# Binder edits at the surface of a YqeG phosphatase

The target is a YqeG family HAD IIIA-type phosphatase from Eubacteriales.

Target sequence: MSFKLFPKEYYDSTYSINFEKYYKLGYRGIIFDIDNTLVPHDAMHDDRSRELFKRLKSIGYKICFVSNNDEPRVKEFNEEVGGYYVYKADKPKKQGYLKAIKKMKTNRETTLFVGDQLFTDIWGANNAGIHCILVKPVDKEIKFYINLKRILEYPIKKVYLINHKLKTK

Starting minibinder sequence: MTEKEEKEKIKEEAAKELLKDVKEGYKLDTIEGLEKFRKKLYKKIKSSKNKYKKEALEEFLYLTQASLNILKAAQ

Backbone model:
Amino acid sequence: MSFKLFPKEYYDSTYSINFEKYYKLGYRGIIFDIDNTLVPHDAMHDDRSRELFKRLKSIGYKICFVSNNDEPRVKEFNEEVGGYYVYKADKPKKQGYLKAIKKMKTNRETTLFVGDQLFTDIWGANNAGIHCILVKPVDKEIKFYINLKRILEYPIKKVYLINHKLKTK
Amino acid sequence: MTEKEEKEKIKEEAAKELLKDVKEGYKLDTIEGLEKFRKKLYKKIKSSKNKYKKEALEEFLYLTQASLNILKAAQ
């Protein structure tokens, strides 16, 4: 049973995902959340993120950032990558994800999503019918609002892990 | 202070208040704890006059209910 809050996969880090494998499976576009998926909140690229995007582009991926943040943050982050972006995407609504697919000229079956929050990132990707990958947040939350959301979503993550261990047996 | 800054400050204060309650005994990884927290949220929403605070509380209520539904279904 596919639940709208369950990811397809769960990794410890964006940087541990074998994106070459997905490319061989036919994926051609990747949508990324930025904050706590790639870098800490409000941080710019570090050596890891720069190397990741250099590698993804050399493989042949189209890249789009989809963020609920304001345009200056999202645009500036994308400038080093040269991909596409959607700001104020209003996740978990599907429209921002569908806009990203259109910009990349991919489709739902050839697009990956990577994000760190169930109640915005994963829920939105499932609403859009996209293969979604959950990662652990890069850094601890200092915002009380986000921290409480992560506490409330923890039981969902726990049930997901149990269900997926049972399925793989 | 801009409208965006006021909204963010009010949402942060609401979350900070609720996190105090979590520290004082709500076990939000249990059905009982989530049900108690849901009742607290209903009361706070009913008494709230500020639209940004009410919006934040309603989001937490929605998320609390989602976690309850999943935990109950997993029993």

All structures and effects described here come from computation, not from experiment.

## Opposite ends of the interface and the helix 2 flank

The first mutant carries K4H, E12S and S67W. Judged against its parent, the starting design, its predicted hold on the target is far looser. In the parent, K4 forms a salt bridge with target D70, E12 hydrogen-bonds to the backbone of target F144 and Y145, and S67 to that of target L152. The mutant cannot be placed reliably, but a bulky tryptophan plausibly fits poorly where serine approaches the backbone.

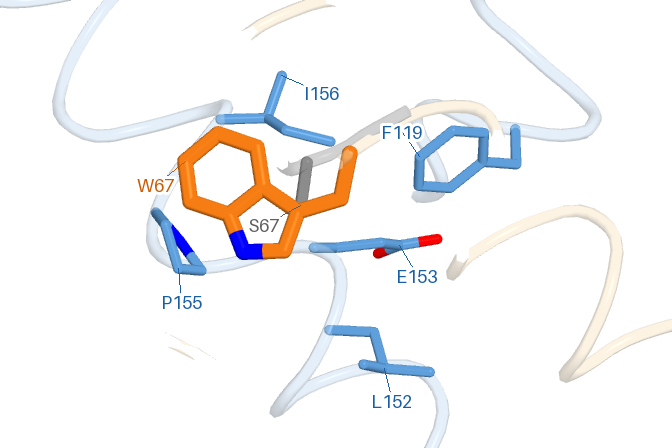
S67W near target L152, P155 and I156, with the old side chain gray, the new one orange and target residues blue. Throughout, dashed lines are the polar contacts of just the one model drawn; the discussion ignores those that don't recur across predictions.

The predicted affinity conferred by L34I, F37E and T64Y trails that of the parent. Binder F37 lies against target L148 and L152, while binder L34 and T64 only graze the latter. No dependable structure emerges, though a charge beside two leucines is a likely cost.

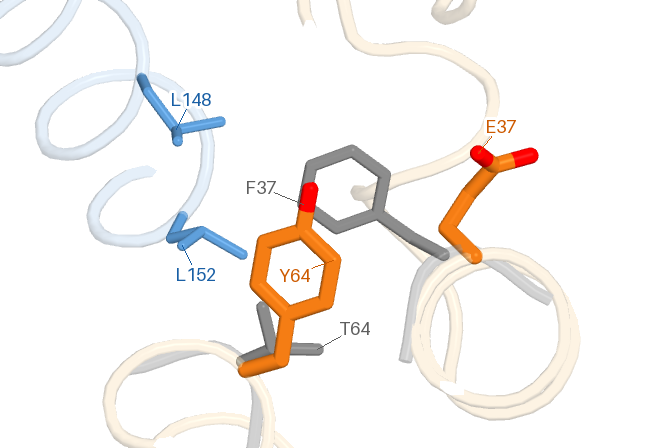
T64Y and F37E beside target L148 and L152.

Together, K4Y, E12D and S67T are predicted to stabilize the complex greatly. Binder Y4 gives up the salt bridge and finds no steady partner. The shorter D12 keeps the bonds to the backbone of target F144 and Y145. T67 keeps the bond to target L152 and, with an extra methyl group, touches target I156 as well as P155. Preserving these bonds while adjusting shape may explain the gain, although no edit is tested alone. This mutant becomes the parent.

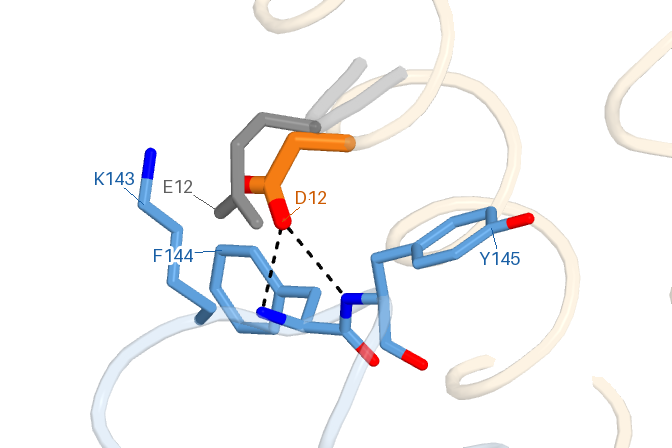
E12D beside target K143, F144 and Y145.

With E8K, K16T and I70V, the modelled hold is firmer than the parent's. Binder V70 stays on target S2, I156 and V159 and trades target L5 for F6. Binder position 8 has no steady partner either way, T16 mostly withdraws from target F144, and D12 loses its backbone bonds, while A56 gains contact with target Y145. These mixed changes do not clearly explain the improvement. All three edits are carried forward.

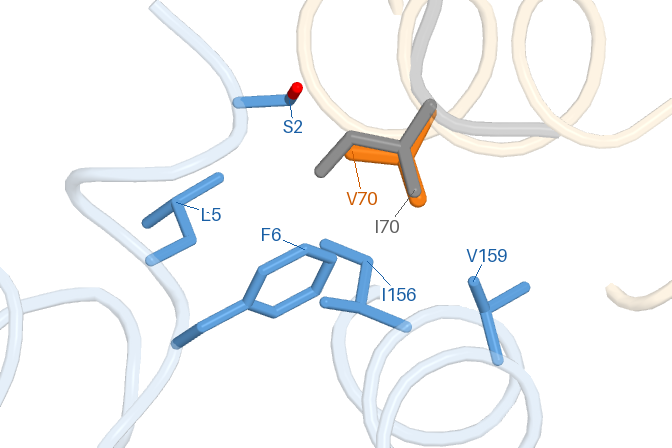
I70V among target S2, L5, F6, I156 and V159.

## The central patch around target Y145 and L148

The computed affinity with L28D, A56V and L63R falls far below the parent's. The original side chains all make packing contacts: L28 on target I151, A56 on target Y145, and L63 on target F119 and K149. The mutant's position is uncertain, but aspartate should suit an isoleucine neighbor poorly, and arginine may repel the target lysine.

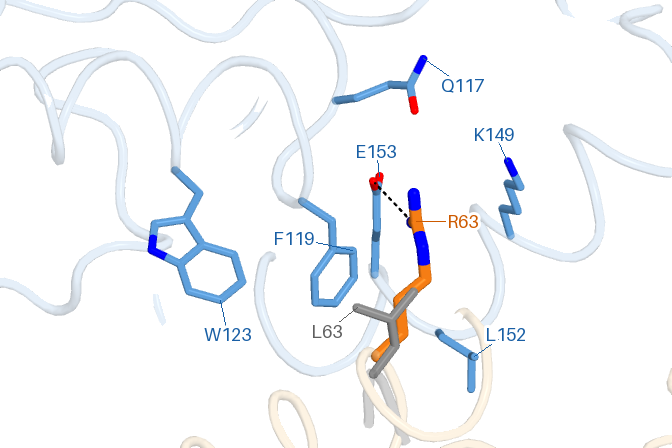
L63R near target F119, W123 and K149.

Combining A15V, L19F and D29P strongly destabilizes the modelled complex. Binder F19 keeps target F144 and L148 and adds I151, while binder position 29 still only brushes target P155. However, V15 loses alanine's seat on target F144 and Y145, and binder K11, A56 and E59 each lose an interaction with that tyrosine. Extra bulk on helix 1 may push the aromatic pair away.

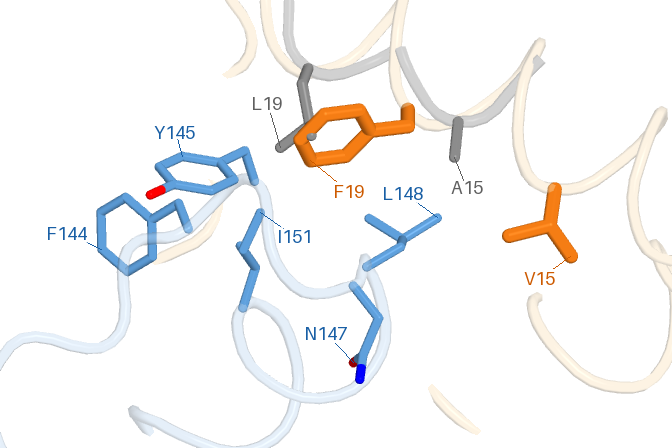
L19F and A15V facing target F144, Y145, L148 and I151.

The A15P, A56M and E59Y mutant has a looser predicted hold than the parent. All three positions lose contact with target Y145. Y59 rests against target K149 but cannot reproduce glutamate's salt bridge. Proline, which lacks a backbone hydrogen-bond donor, may also distort helix 1.

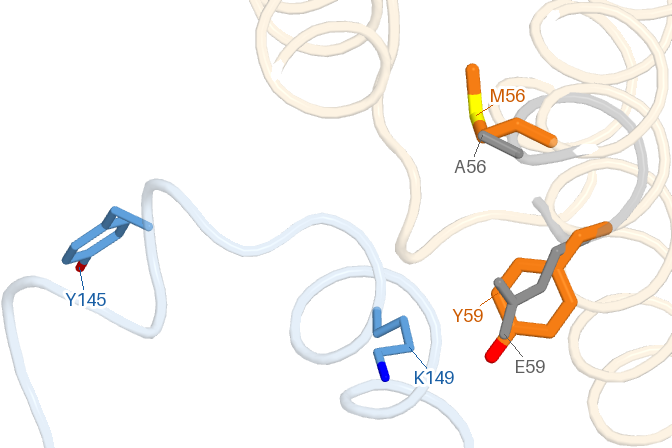
E59Y and A56M near target Y145 and K149.

The expected affinity with L34W, F60L and T64W trails the parent's by a wide margin. Binder F60 ordinarily lies on target Y145 and L148, and the other two positions skim target L152. With no trustworthy structure, we can only infer that two tryptophans crowd the site while leucine leaves the ring's space underfilled.

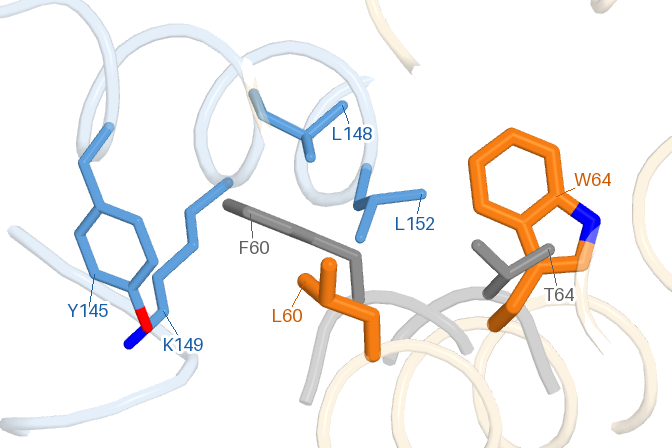
F60L and T64W near target Y145, L148 and L152.

L19F, F37N and F60L are computed to destabilize the complex severely. In the parent, L19 and F60 share target L148 and touch target F144 and Y145, respectively. F37 has no steady target contact there but may support the binder's own core. The mutant finds no reliable placement. Both L19F and F60L recur from earlier losses, though neither is isolated.

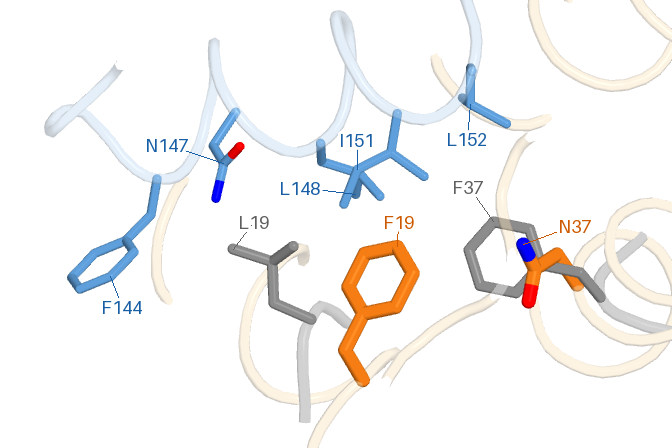
L19F and F37N, laid onto the parent's pose, near target F144, L148 and L152.

## Along helix 3

Judged against the parent, the F37H, A56P and Y62L mutant's predicted hold is much looser. L62 loses the aromatic contact with target W123, P56 leaves target Y145, and H37 hardly reaches target L148. Helix 1 also sheds contacts with target F144 and Y145, suggesting a wider shift, perhaps from proline in helix 3.

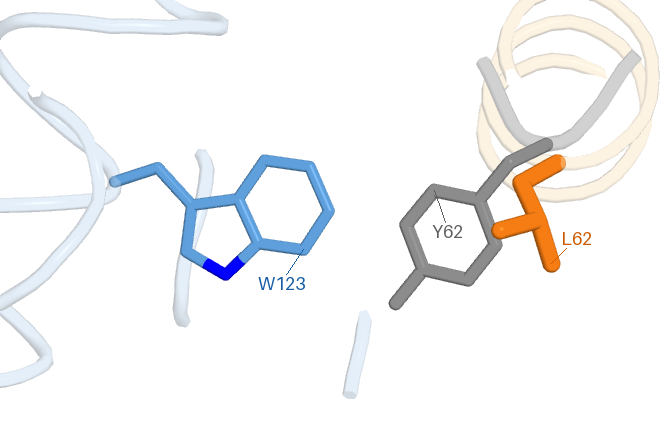
Y62L beside target W123.

The modelled affinity conferred by E58F, T67V and V70I is far below the parent's. Binder E58 has no steady target partner, and isoleucine at 70 is present in earlier parents. Valine resembles threonine in shape but lacks the hydroxyl that can bond to the backbone of target L152. That makes T67V a reasonable suspect, although the mutant's contacts are unresolved.

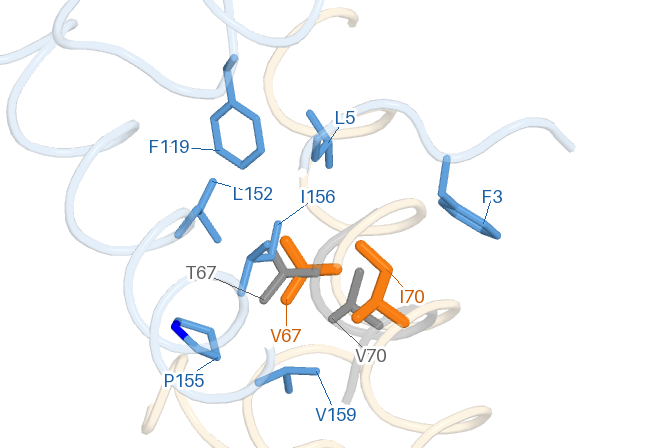
V70I and T67V near target L152, P155, I156 and V159.

L28I, F60Y and L71V sharply destabilize the predicted complex. I28 adds target L152, but the shorter V71 nearly loses target P155, and Y60 keeps target L148 while leaving Y145. Binder K11 and A15 also leave that tyrosine, and binder K23 meets it instead. The interface seems to shift, possibly to accommodate the new hydroxyl.

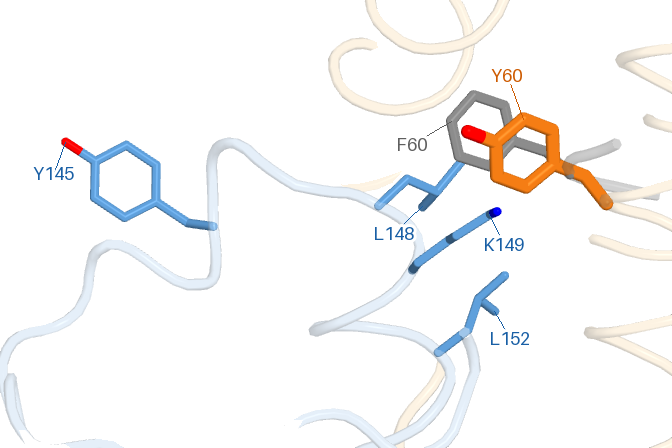
F60Y among target Y145, L148, K149 and L152.

## Polar contacts and the rim

With K8E, T16K and L63N, the computed hold is firmer than the parent's. The first two edits restore starting residues: E8 now hydrogen-bonds to target Y145, and K16 again lies on target F144. N63 keeps target F119 but releases K149. Elsewhere, binder A56 and E59 leave target Y145, while binder Y4 bonds to target N69 and rests against D70. Closer engagement of helix 1 may account for the gain. This mutant becomes the parent.

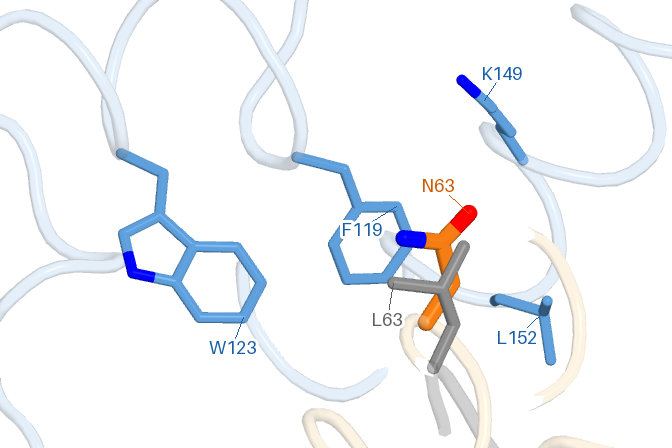
L63N near target F119, W123 and K149.

The predicted affinity with Y4K, N63L and T67V falls far short of the parent's. K4 regains the salt bridge to target D70 but lacks the bond to target N69. L63 recovers target K149, and the bond to target Y145 passes from binder E8 back to E59. V67 touches more of the target yet loses the backbone bond to target L152. Both V67 mutants fare badly, which suggests that nonpolar contact cannot replace this hydroxyl.

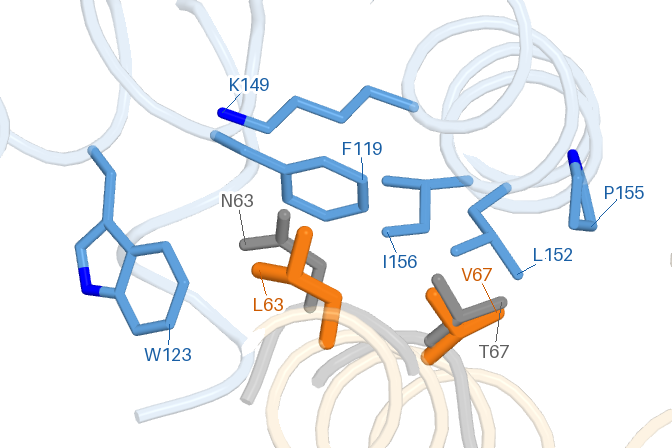
T67V and N63L near target F119, K149, L152 and P155.

D12I, K16L and E59Q are expected to destabilize the complex greatly. In this parent, D12 again bonds to the backbone of target F144 and Y145, K16 lies along target F144, and E59 pairs with target K149. The mutant's arrangement is uncertain, but isoleucine's side chain cannot accept hydrogen bonds and glutamine cannot form a salt bridge, so lost polar anchors are a plausible cause.

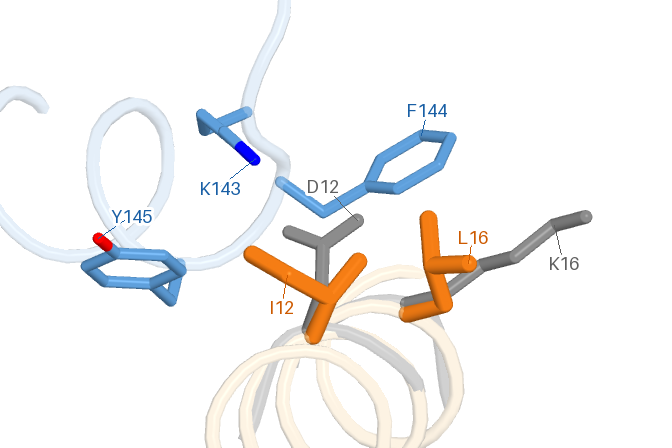
D12I and K16L, laid onto the parent's pose, beside target K143, F144 and Y145.

The K11Y, L34M and V70Q mutant has a far looser predicted hold than the parent. Y11 stays on target Y145, and M34 settles onto target L152. Q70 gains a backbone bond to target L5 but abandons target F6 and V159. Binder A74 also leaves target V159, F37 leaves target L148, and Y4 loses its bond to target N69. The new contacts apparently do not repay these losses.

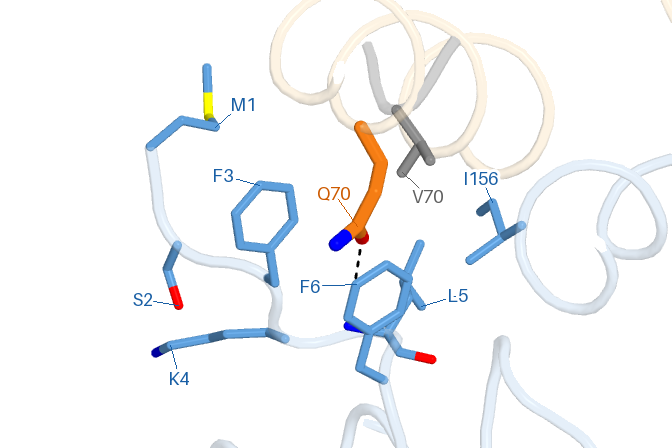
V70Q near target F3, L5, F6 and I156.

## What this target wants

The best design is the K8E, T16K and L63N mutant, predicted to bind far better than the start. Its net edits are K4Y, E12D, L63N, S67T and I70V.

Final sequence: MTEYEEKEKIKDEAAKELLKDVKEGYKLDTIEGLEKFRKKLYKKIKSSKNKYKKEALEEFLYNTQATLNVLKAAQ

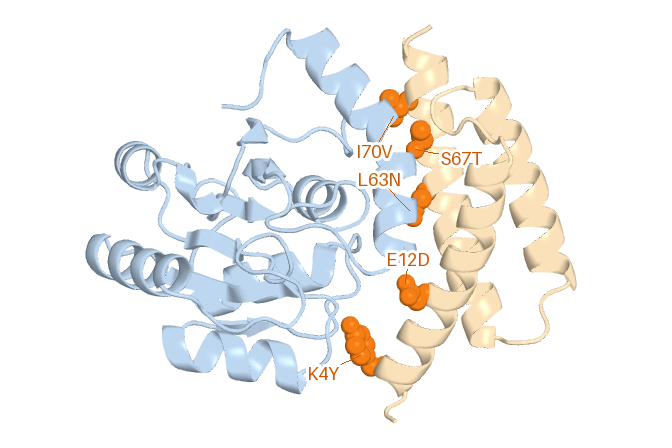
The final complex, with the target pale blue, the binder pale orange and side chains that differ from the start as orange spheres.

Because the edits come in groups, preferences at single positions are inferences. The predictions favor a close nonpolar fit over target F144, Y145 and L148, supplied by a small binder A15, leucines at 18 and 19, and phenylalanines at 37 and 60. Around this center, they favor binder L28 on target I151, an aromatic Y62 on target W123, L71 on target P155, and a compact V70 among target F6, I156 and V159.

They also favor well-placed polar groups on the binder: aspartate at 12 and threonine at 67 for the target backbone, glutamate at 59 for target K149, and, in the final setting, Y4 and E8 for target N69 and Y145. A neutral asparagine is accommodated at binder position 63.

The predictions disfavor combinations that put new charges on the hydrophobic patch, add bulk or proline to the contacting helices, or remove the groups that bond to the target backbone at L152, even when new contacts appear elsewhere.